# Shaping an antibody against a bacterial FeoA domain protein

An arginine on a helix stands out at this site on a bacterial FeoA domain protein, amid hydrophobic strands, loops and several aspartates. The binder is an antibody Fv.

Target sequence: MSLTDVQGGKRVRFVAVDGGRVLQGRLAALGLVPGAEIQVVQNEGRGPVILSVGSSRMALGRGMADKILVI

Starting design: VH: EVQLVESGGGVVQPGGSLRLSCAASGFPFEEVLMHWVRQAPGKGLEWVSVIASGSDIAYYADSVKGRFSISRDDSKNSLYLQMNSLRTEDTALYYCAKMKVPPRQPGLRRRSVLSVWGQGTTVTVSS VL: QSVLTQPPSASGTPGQRVTISCSGSSSIMDNGGINWYQQLPGTAPKLLIYSDNQRPSGVPDRFSGSKSGTSASLAISGLQSEDEADYYCAAVDDSFRAVFGGGTKLTVL

Every structure and binding effect here is computed by a predictive model, not measured. Residues are numbered sequentially along each chain, without an antibody numbering scheme.

At the start, heavy-chain Arg104 and Arg110 form salt bridges with target aspartates, and heavy-chain Glu30 pairs with that prominent target arginine, Arg21. Hydrophobic side chains from both antibody chains cover target Val15, Leu69 and Ile71. Each design is made from, and compared with, the best one so far, called the reference.

## 1. Heavy-chain Leu33→Tyr and Arg104→Ser

What happens when heavy-chain Leu33→Tyr in CDR-H1 is combined with Arg104→Ser in CDR-H3?

Prediction: Computed affinity falls sharply. In the reference, Leu33 rests on target Val15, while Arg104 hydrogen-bonds to target Thr4 and forms salt bridges with Asp5 and Asp66. The mutant cannot be placed reliably on the target. Losing the charge is a plausible cause, but the two mutations cannot be separated here.

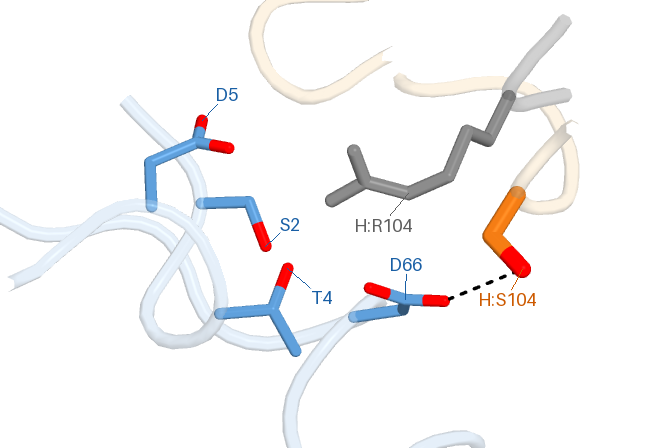
Heavy-chain Arg104→Ser, with the old side chain gray, the new one orange, and target Ser2, Thr4, Asp5 and Asp66 blue. These views use one predicted model apiece and draw its polar contacts as dashes; the text follows the consensus of the predictions, so the two can differ.

## 2. Heavy-chain Gly54→Phe

How does the interface respond to a ring in CDR-H2, through heavy-chain Gly54→Phe?

Prediction: Modelled binding is improved, and this design becomes the reference. Glycine only grazes target Pro34, whereas phenylalanine lies against target Gly20, Arg21 and Gln24, where a loop meets a helix. The ring probably helps by burying backbone and the carbon portions of these polar side chains. Heavy-chain Ile57 also gains contact with target Val15, although heavy-chain Val101 eases off target Leu69.

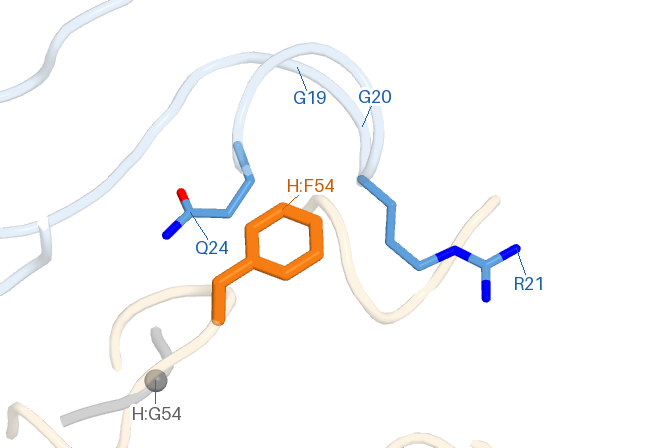
Heavy-chain Gly54→Phe beside target Gly19, Gly20, Arg21 and Gln24.

## 3. Light-chain Phe96→Tyr

What does the added hydroxyl of light-chain Phe96→Tyr do in CDR-L3?

Prediction: It is expected to reduce affinity. Phenylalanine sits among target Met1, Val15, Leu69 and Ile71. Tyrosine keeps Val15 and Ile71 and hydrogen-bonds to the target backbone at Met1 and Val70, but gives up Leu69. In this setting, the new bonds may not repay the lost packing and the cost of stripping water from a hydroxyl.

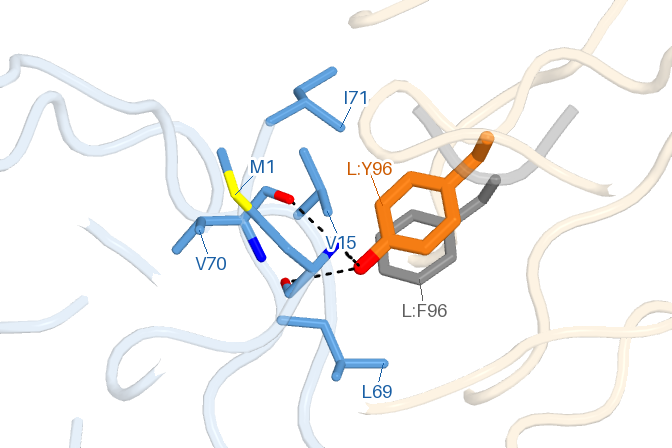
Light-chain Phe96→Tyr among target Met1, Val15, Leu69, Val70 and Ile71.

## 4. Heavy-chain Val101→Asp

What follows when heavy-chain Val101→Asp puts an acid into CDR-H3?

Prediction: A much weaker binder is expected. Valine lightly brushes target Asp18 and Leu69, and with aspartate no dependable bound structure emerges. A carboxylate would presumably be repelled by Asp18 and be a poor neighbour for the leucine.

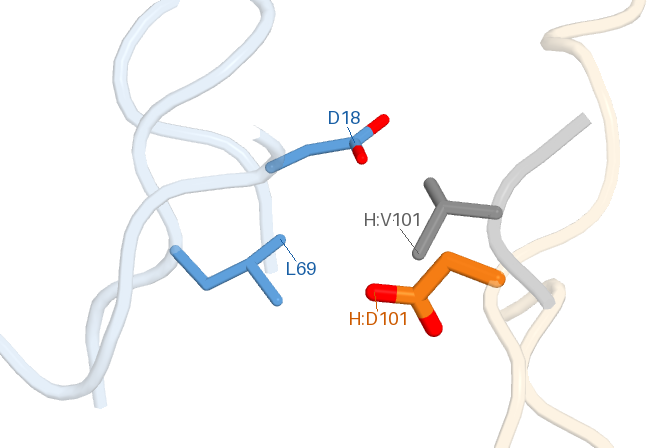
Heavy-chain Val101→Asp near target Asp18 and Leu69.

## 5. Heavy-chain Tyr59→Gln

What comes of trading a ring for an amide in CDR-H2, with heavy-chain Tyr59→Gln?

Prediction: Computed binding is essentially unchanged, so the reference stays. Tyrosine leans on target Ile71, which glutamine hardly reaches. Nearby shifts may balance out: heavy-chain Ser53 gains a backbone hydrogen bond with target Val15, and heavy-chain Phe54 exchanges target Arg21 for Val17 and Pro34.

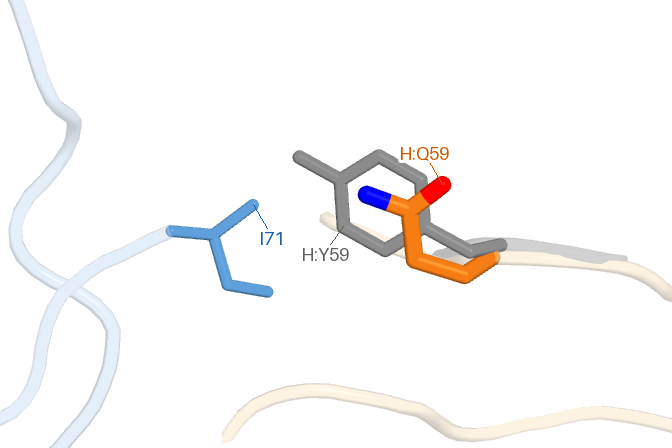
Heavy-chain Tyr59→Gln by target Ile71, with the old binder overlaid on the new pose.

## 6. Heavy-chain Ile57→Gly and light-chain Phe96→Leu

How does the design fare with both heavy-chain Ile57→Gly and light-chain Phe96→Leu?

Prediction: Modelled affinity falls steeply. Ile57, in CDR-H2, covers target Val15 and Pro34, while glycine makes no lasting contact. Light-chain Leu96 retains target Val15 and Ile71 but loses Met1 and Leu69, and light-chain Asp94 loses its backbone hydrogen bond with Met1. Thinner hydrophobic coverage is the likely cause, though each mutation's share is unknown.

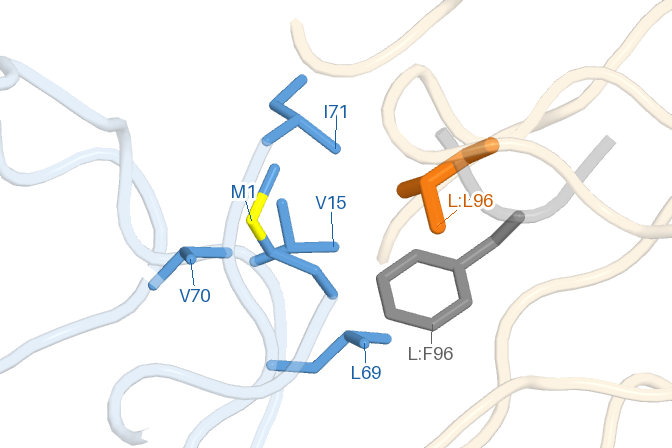
Light-chain Phe96→Leu with target Met1, Val15, Leu69, Val70 and Ile71.

## 7. Heavy-chain Arg110→Tyr

What is the effect of exchanging a charge for a ring in CDR-H3, through heavy-chain Arg110→Tyr?

Prediction: Computed binding is greatly reduced. Arg110 forms salt bridges with target Asp18 and Asp66, hydrogen-bonds to the Asp66 backbone and rests against Ser2, while its own backbone bonds to target Asp5. Tyrosine holds no steady contact. Heavy-chain Arg111 picks up a salt bridge with Asp66, apparently too little to replace that network.

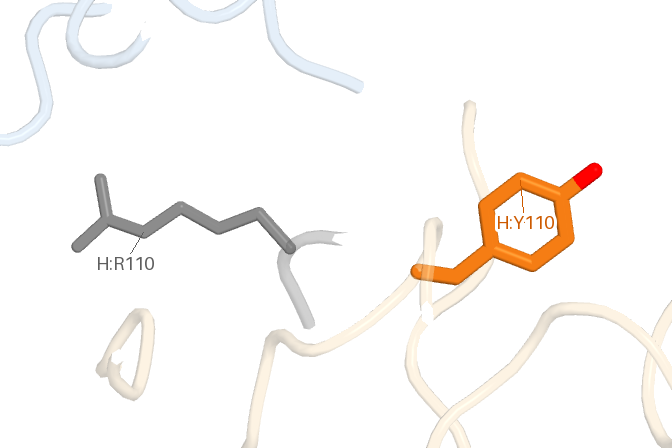
Heavy-chain Arg110→Tyr, with the old binder overlaid on the new pose and no target residue close enough to draw.

## 8. Heavy-chain Phe54→Tyr and light-chain Phe96→Gly

Where does pairing heavy-chain Phe54→Tyr with light-chain Phe96→Gly lead?

Prediction: The pair is expected to reduce affinity severely. In the reference, Phe54 lies on target Gly20, Arg21 and Gln24, and Phe96 covers the target's hydrophobic patch around Val15. The mutant's placement is too uncertain to read contacts from. Removing the light-chain ring could leave a gap, but the heavy-chain hydroxyl may also contribute.

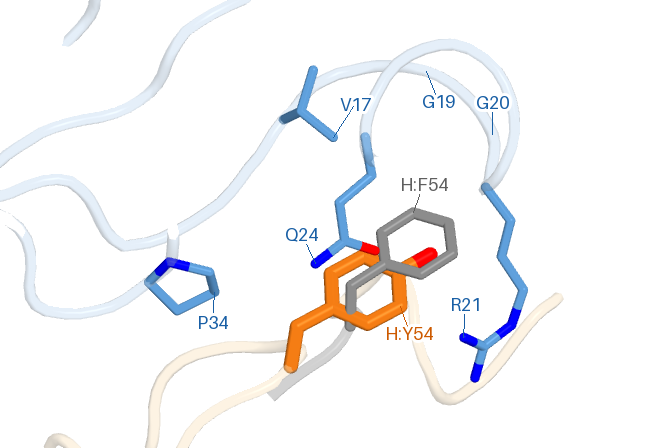
Heavy-chain Phe54→Tyr near target Val17, Gly20, Arg21, Gln24 and Pro34.

## 9. Heavy-chain Arg110→Ser

How does a small polar side chain behave in heavy-chain Arg110→Ser?

Prediction: Modelled affinity drops a long way. Serine hydrogen-bonds to target Asp5 and the Ser2 backbone, but arginine's salt bridges with target Asp18 and Asp66 are gone. Taken with the tyrosine result, this suggests that the acidic patch needs reach and positive charge, beyond hydrogen bonding alone.

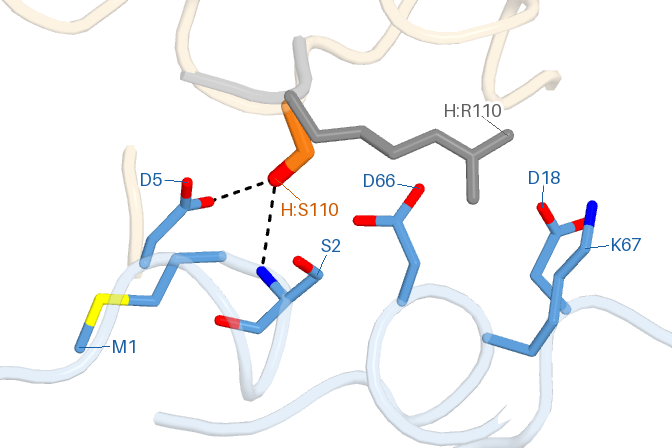
Heavy-chain Arg110→Ser among target Ser2, Asp5, Asp18 and Asp66.

## 10. Heavy-chain Leu33→Phe and light-chain Phe96→Tyr

What happens when heavy-chain Leu33→Phe accompanies light-chain Phe96→Tyr?

Prediction: Computed affinity rises, and both mutations enter the reference. Leu33 touches only target Ala16, whereas Phe33 spreads across the target's strands at Val15, Ala16 and Leu69. Light-chain Tyr96 again bonds to the backbone of target Met1 and Val70, now contacting Val15, Leu69 and Val70 but not Ile71. Since the tyrosine alone is unfavourable in design 3, the gain probably depends on Phe33, either directly or through how the two rings fit together.

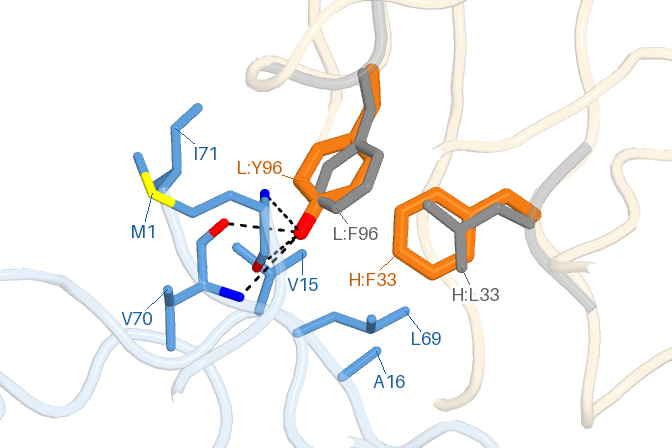
Heavy-chain Leu33→Phe and light-chain Phe96→Tyr against target Met1, Val15, Ala16, Leu69 and Val70.

## 11. Heavy-chain Val101→Phe

What does extra bulk do in heavy-chain Val101→Phe?

Prediction: It is expected to enhance affinity, and this design becomes the reference. Valine only skims target Asp18 and Leu69, while phenylalanine settles onto Leu69. A larger nonpolar side chain seems to fill space that valine leaves open. Heavy-chain Glu31 also gains contact with target Gly19, and heavy-chain Arg104 adds a hydrogen bond to target Ser2.

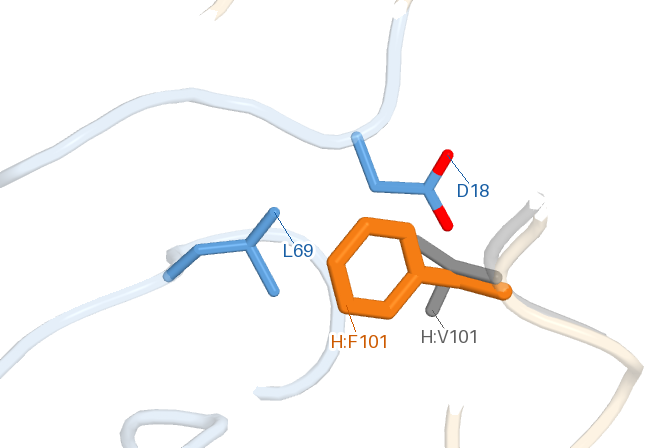
Heavy-chain Val101→Phe beside target Asp18 and Leu69.

## 12. Heavy-chain Phe101→Leu and Arg110→Tyr

How do heavy-chain Phe101→Leu and Arg110→Tyr act together?

Prediction: The design is modelled as a far weaker binder. Leucine keeps the contact with target Leu69 and adds Asp18, but tyrosine sustains none of arginine's contacts, and heavy-chain Arg111 again pairs with target Asp66. The resemblance to design 7 points to the missing Arg110.

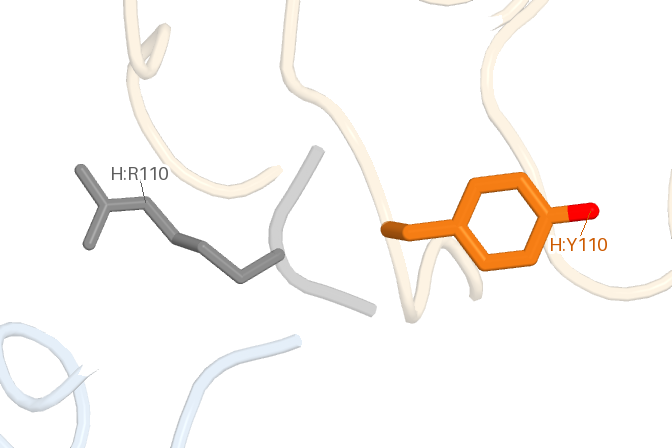
Heavy-chain Arg110→Tyr, with the old binder superimposed on the new pose and no target residue near enough to show.

## 13. Light-chain Tyr96→Phe

What if light-chain Tyr96→Phe now takes the hydroxyl away?

Prediction: Computed affinity stays about level, and the reference keeps tyrosine. Phenylalanine gives up the hydrogen bonds to the backbone of target Met1 and Val70 but adds packing with Leu69 and Ile71. The trade looks even here, which supports heavy-chain Phe33 as the main source of the gain in design 10.

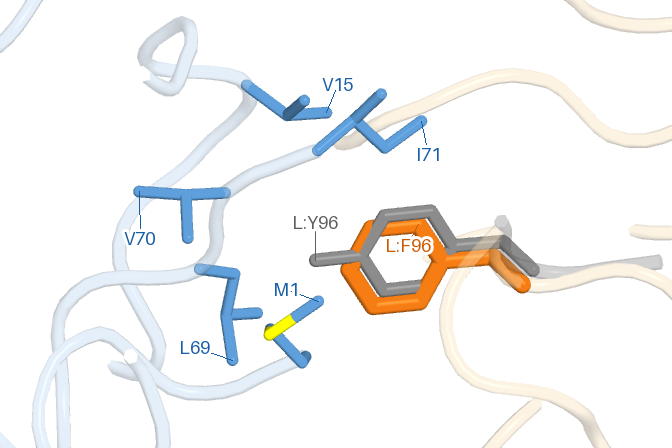
Light-chain Tyr96→Phe among target Met1, Val15, Leu69, Val70 and Ile71.

## 14. Light-chain Tyr96→Ala

And what if light-chain Tyr96→Ala leaves a methyl group there?

Prediction: Modelled binding is strongly reduced. Tyrosine's hydrogen bonds and its packing with target Val15 and Val70 disappear, and alanine finds no stable contact. Neighbouring light-chain Ser95 also loses target Ile71. The ring appears to matter much more than its hydroxyl.

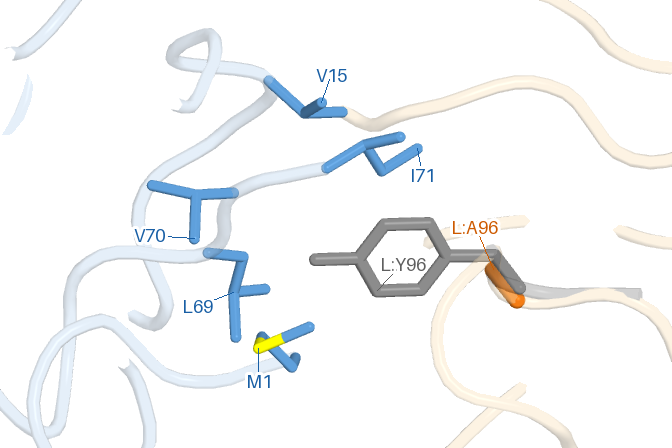
Light-chain Tyr96→Ala with target Met1, Val15, Leu69, Val70 and Ile71.

## 15. Heavy-chain Phe101→Leu

What does heavy-chain Phe101→Leu do by itself?

Prediction: Affinity is expected to be about the same, and the reference retains phenylalanine. Leucine still meets target Leu69 and also rests against Asp18. This position seems to call for nonpolar bulk, aromatic or not, and the loss in design 12 can be traced chiefly to heavy-chain Arg110→Tyr.

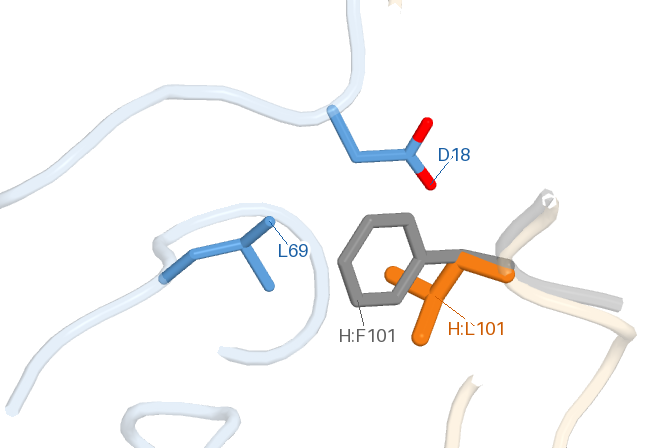
Heavy-chain Phe101→Leu next to target Asp18 and Leu69.

## 16. Heavy-chain Phe101→Asp and Arg109→Val

What results from heavy-chain Phe101→Asp together with Arg109→Val, both in CDR-H3?

Prediction: Computed affinity falls heavily. Aspartate loses the packing with target Leu69 and brings a negative charge close to target Asp18. Valine still touches target Asp5 but lacks arginine's hydrogen bond to its backbone. Repulsion fits design 4 as well, although a cost from losing Arg109 cannot be excluded.

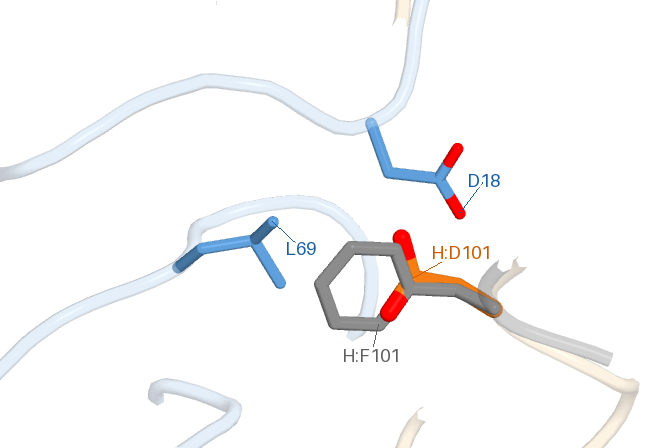
Heavy-chain Phe101→Asp near target Asp18 and Leu69.

## 17. Heavy-chain Tyr59→Val

How does a short branched side chain fare in heavy-chain Tyr59→Val?

Prediction: Modelled binding is effectively unchanged, and the reference stands. Valine scarcely reaches tyrosine's partner, target Ile71, while light-chain Tyr96 gains contact with it. With glutamine also tolerated, the ring at heavy-chain position 59 seems dispensable.

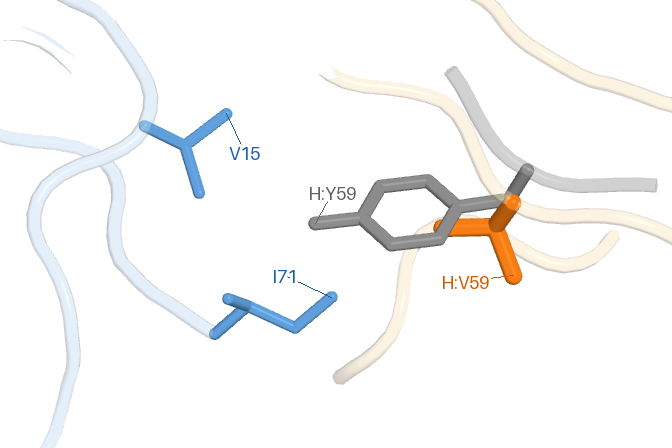
Heavy-chain Tyr59→Val by target Val15 and Ile71, with the old binder overlaid on the new pose.

## 18. Heavy-chain Arg110→Tyr and light-chain Asp94→Val

What happens when heavy-chain Arg110→Tyr is joined by light-chain Asp94→Val in CDR-L3?

Prediction: A much weaker binder is expected. Tyrosine rests on target Met1, without arginine's salt bridges to Asp18 and Asp66. Light-chain Asp94 lies against Met1 and shares a backbone hydrogen bond with it, whereas valine only brushes target Met1, Val70 and Ile71. Losing Arg110 could explain the fall by itself, so the valine's effect remains unclear.

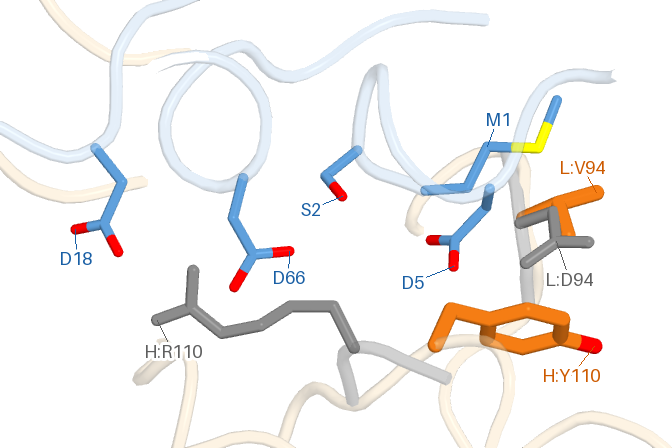
Heavy-chain Arg110→Tyr and light-chain Asp94→Val with target Met1, Ser2, Asp5, Asp18 and Asp66.

## What does this target want from a binder?

The best design overall is design 11, carrying heavy-chain Leu33→Phe, Gly54→Phe and Val101→Phe with light-chain Phe96→Tyr. It is predicted to bind far better than the starting design, and its interface is modelled with confidence.

Final design: VH: EVQLVESGGGVVQPGGSLRLSCAASGFPFEEVFMHWVRQAPGKGLEWVSVIASFSDIAYYADSVKGRFSISRDDSKNSLYLQMNSLRTEDTALYYCAKMKFPPRQPGLRRRSVLSVWGQGTTVTVSS VL: QSVLTQPPSASGTPGQRVTISCSGSSSIMDNGGINWYQQLPGTAPKLLIYSDNQRPSGVPDRFSGSKSGTSASLAISGLQSEDEADYYCAAVDDSYRAVFGGGTKLTVL

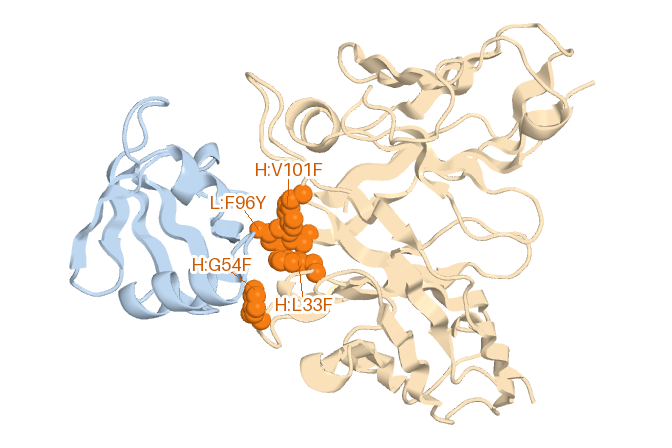
The whole final complex, with the target pale blue, the binder pale orange and side chains that differ from the start as orange spheres.

The predictions favour positive charge facing target Asp5, Asp18 and Asp66. Heavy-chain Arg110 is the clearest requirement. Heavy-chain Arg104 and Arg109 engage the same patch, though neither is mutated alone.

Beside that patch, they favour broad nonpolar coverage: heavy-chain Phe33 over target Val15, Ala16 and Leu69; heavy-chain Phe54 against target Gly20, Arg21 and Gln24; and phenylalanine or leucine at heavy-chain position 101 on target Leu69. Light-chain position 96 does best with an aromatic ring, tyrosine and phenylalanine being comparable once the heavy-chain rings are in place. Heavy-chain position 59 is tolerant.

The predictions argue against replacing heavy-chain Arg110 with a neutral residue, putting an acid beside target Asp18, or shrinking the side chains that cover the target's hydrophobic strands around Val15.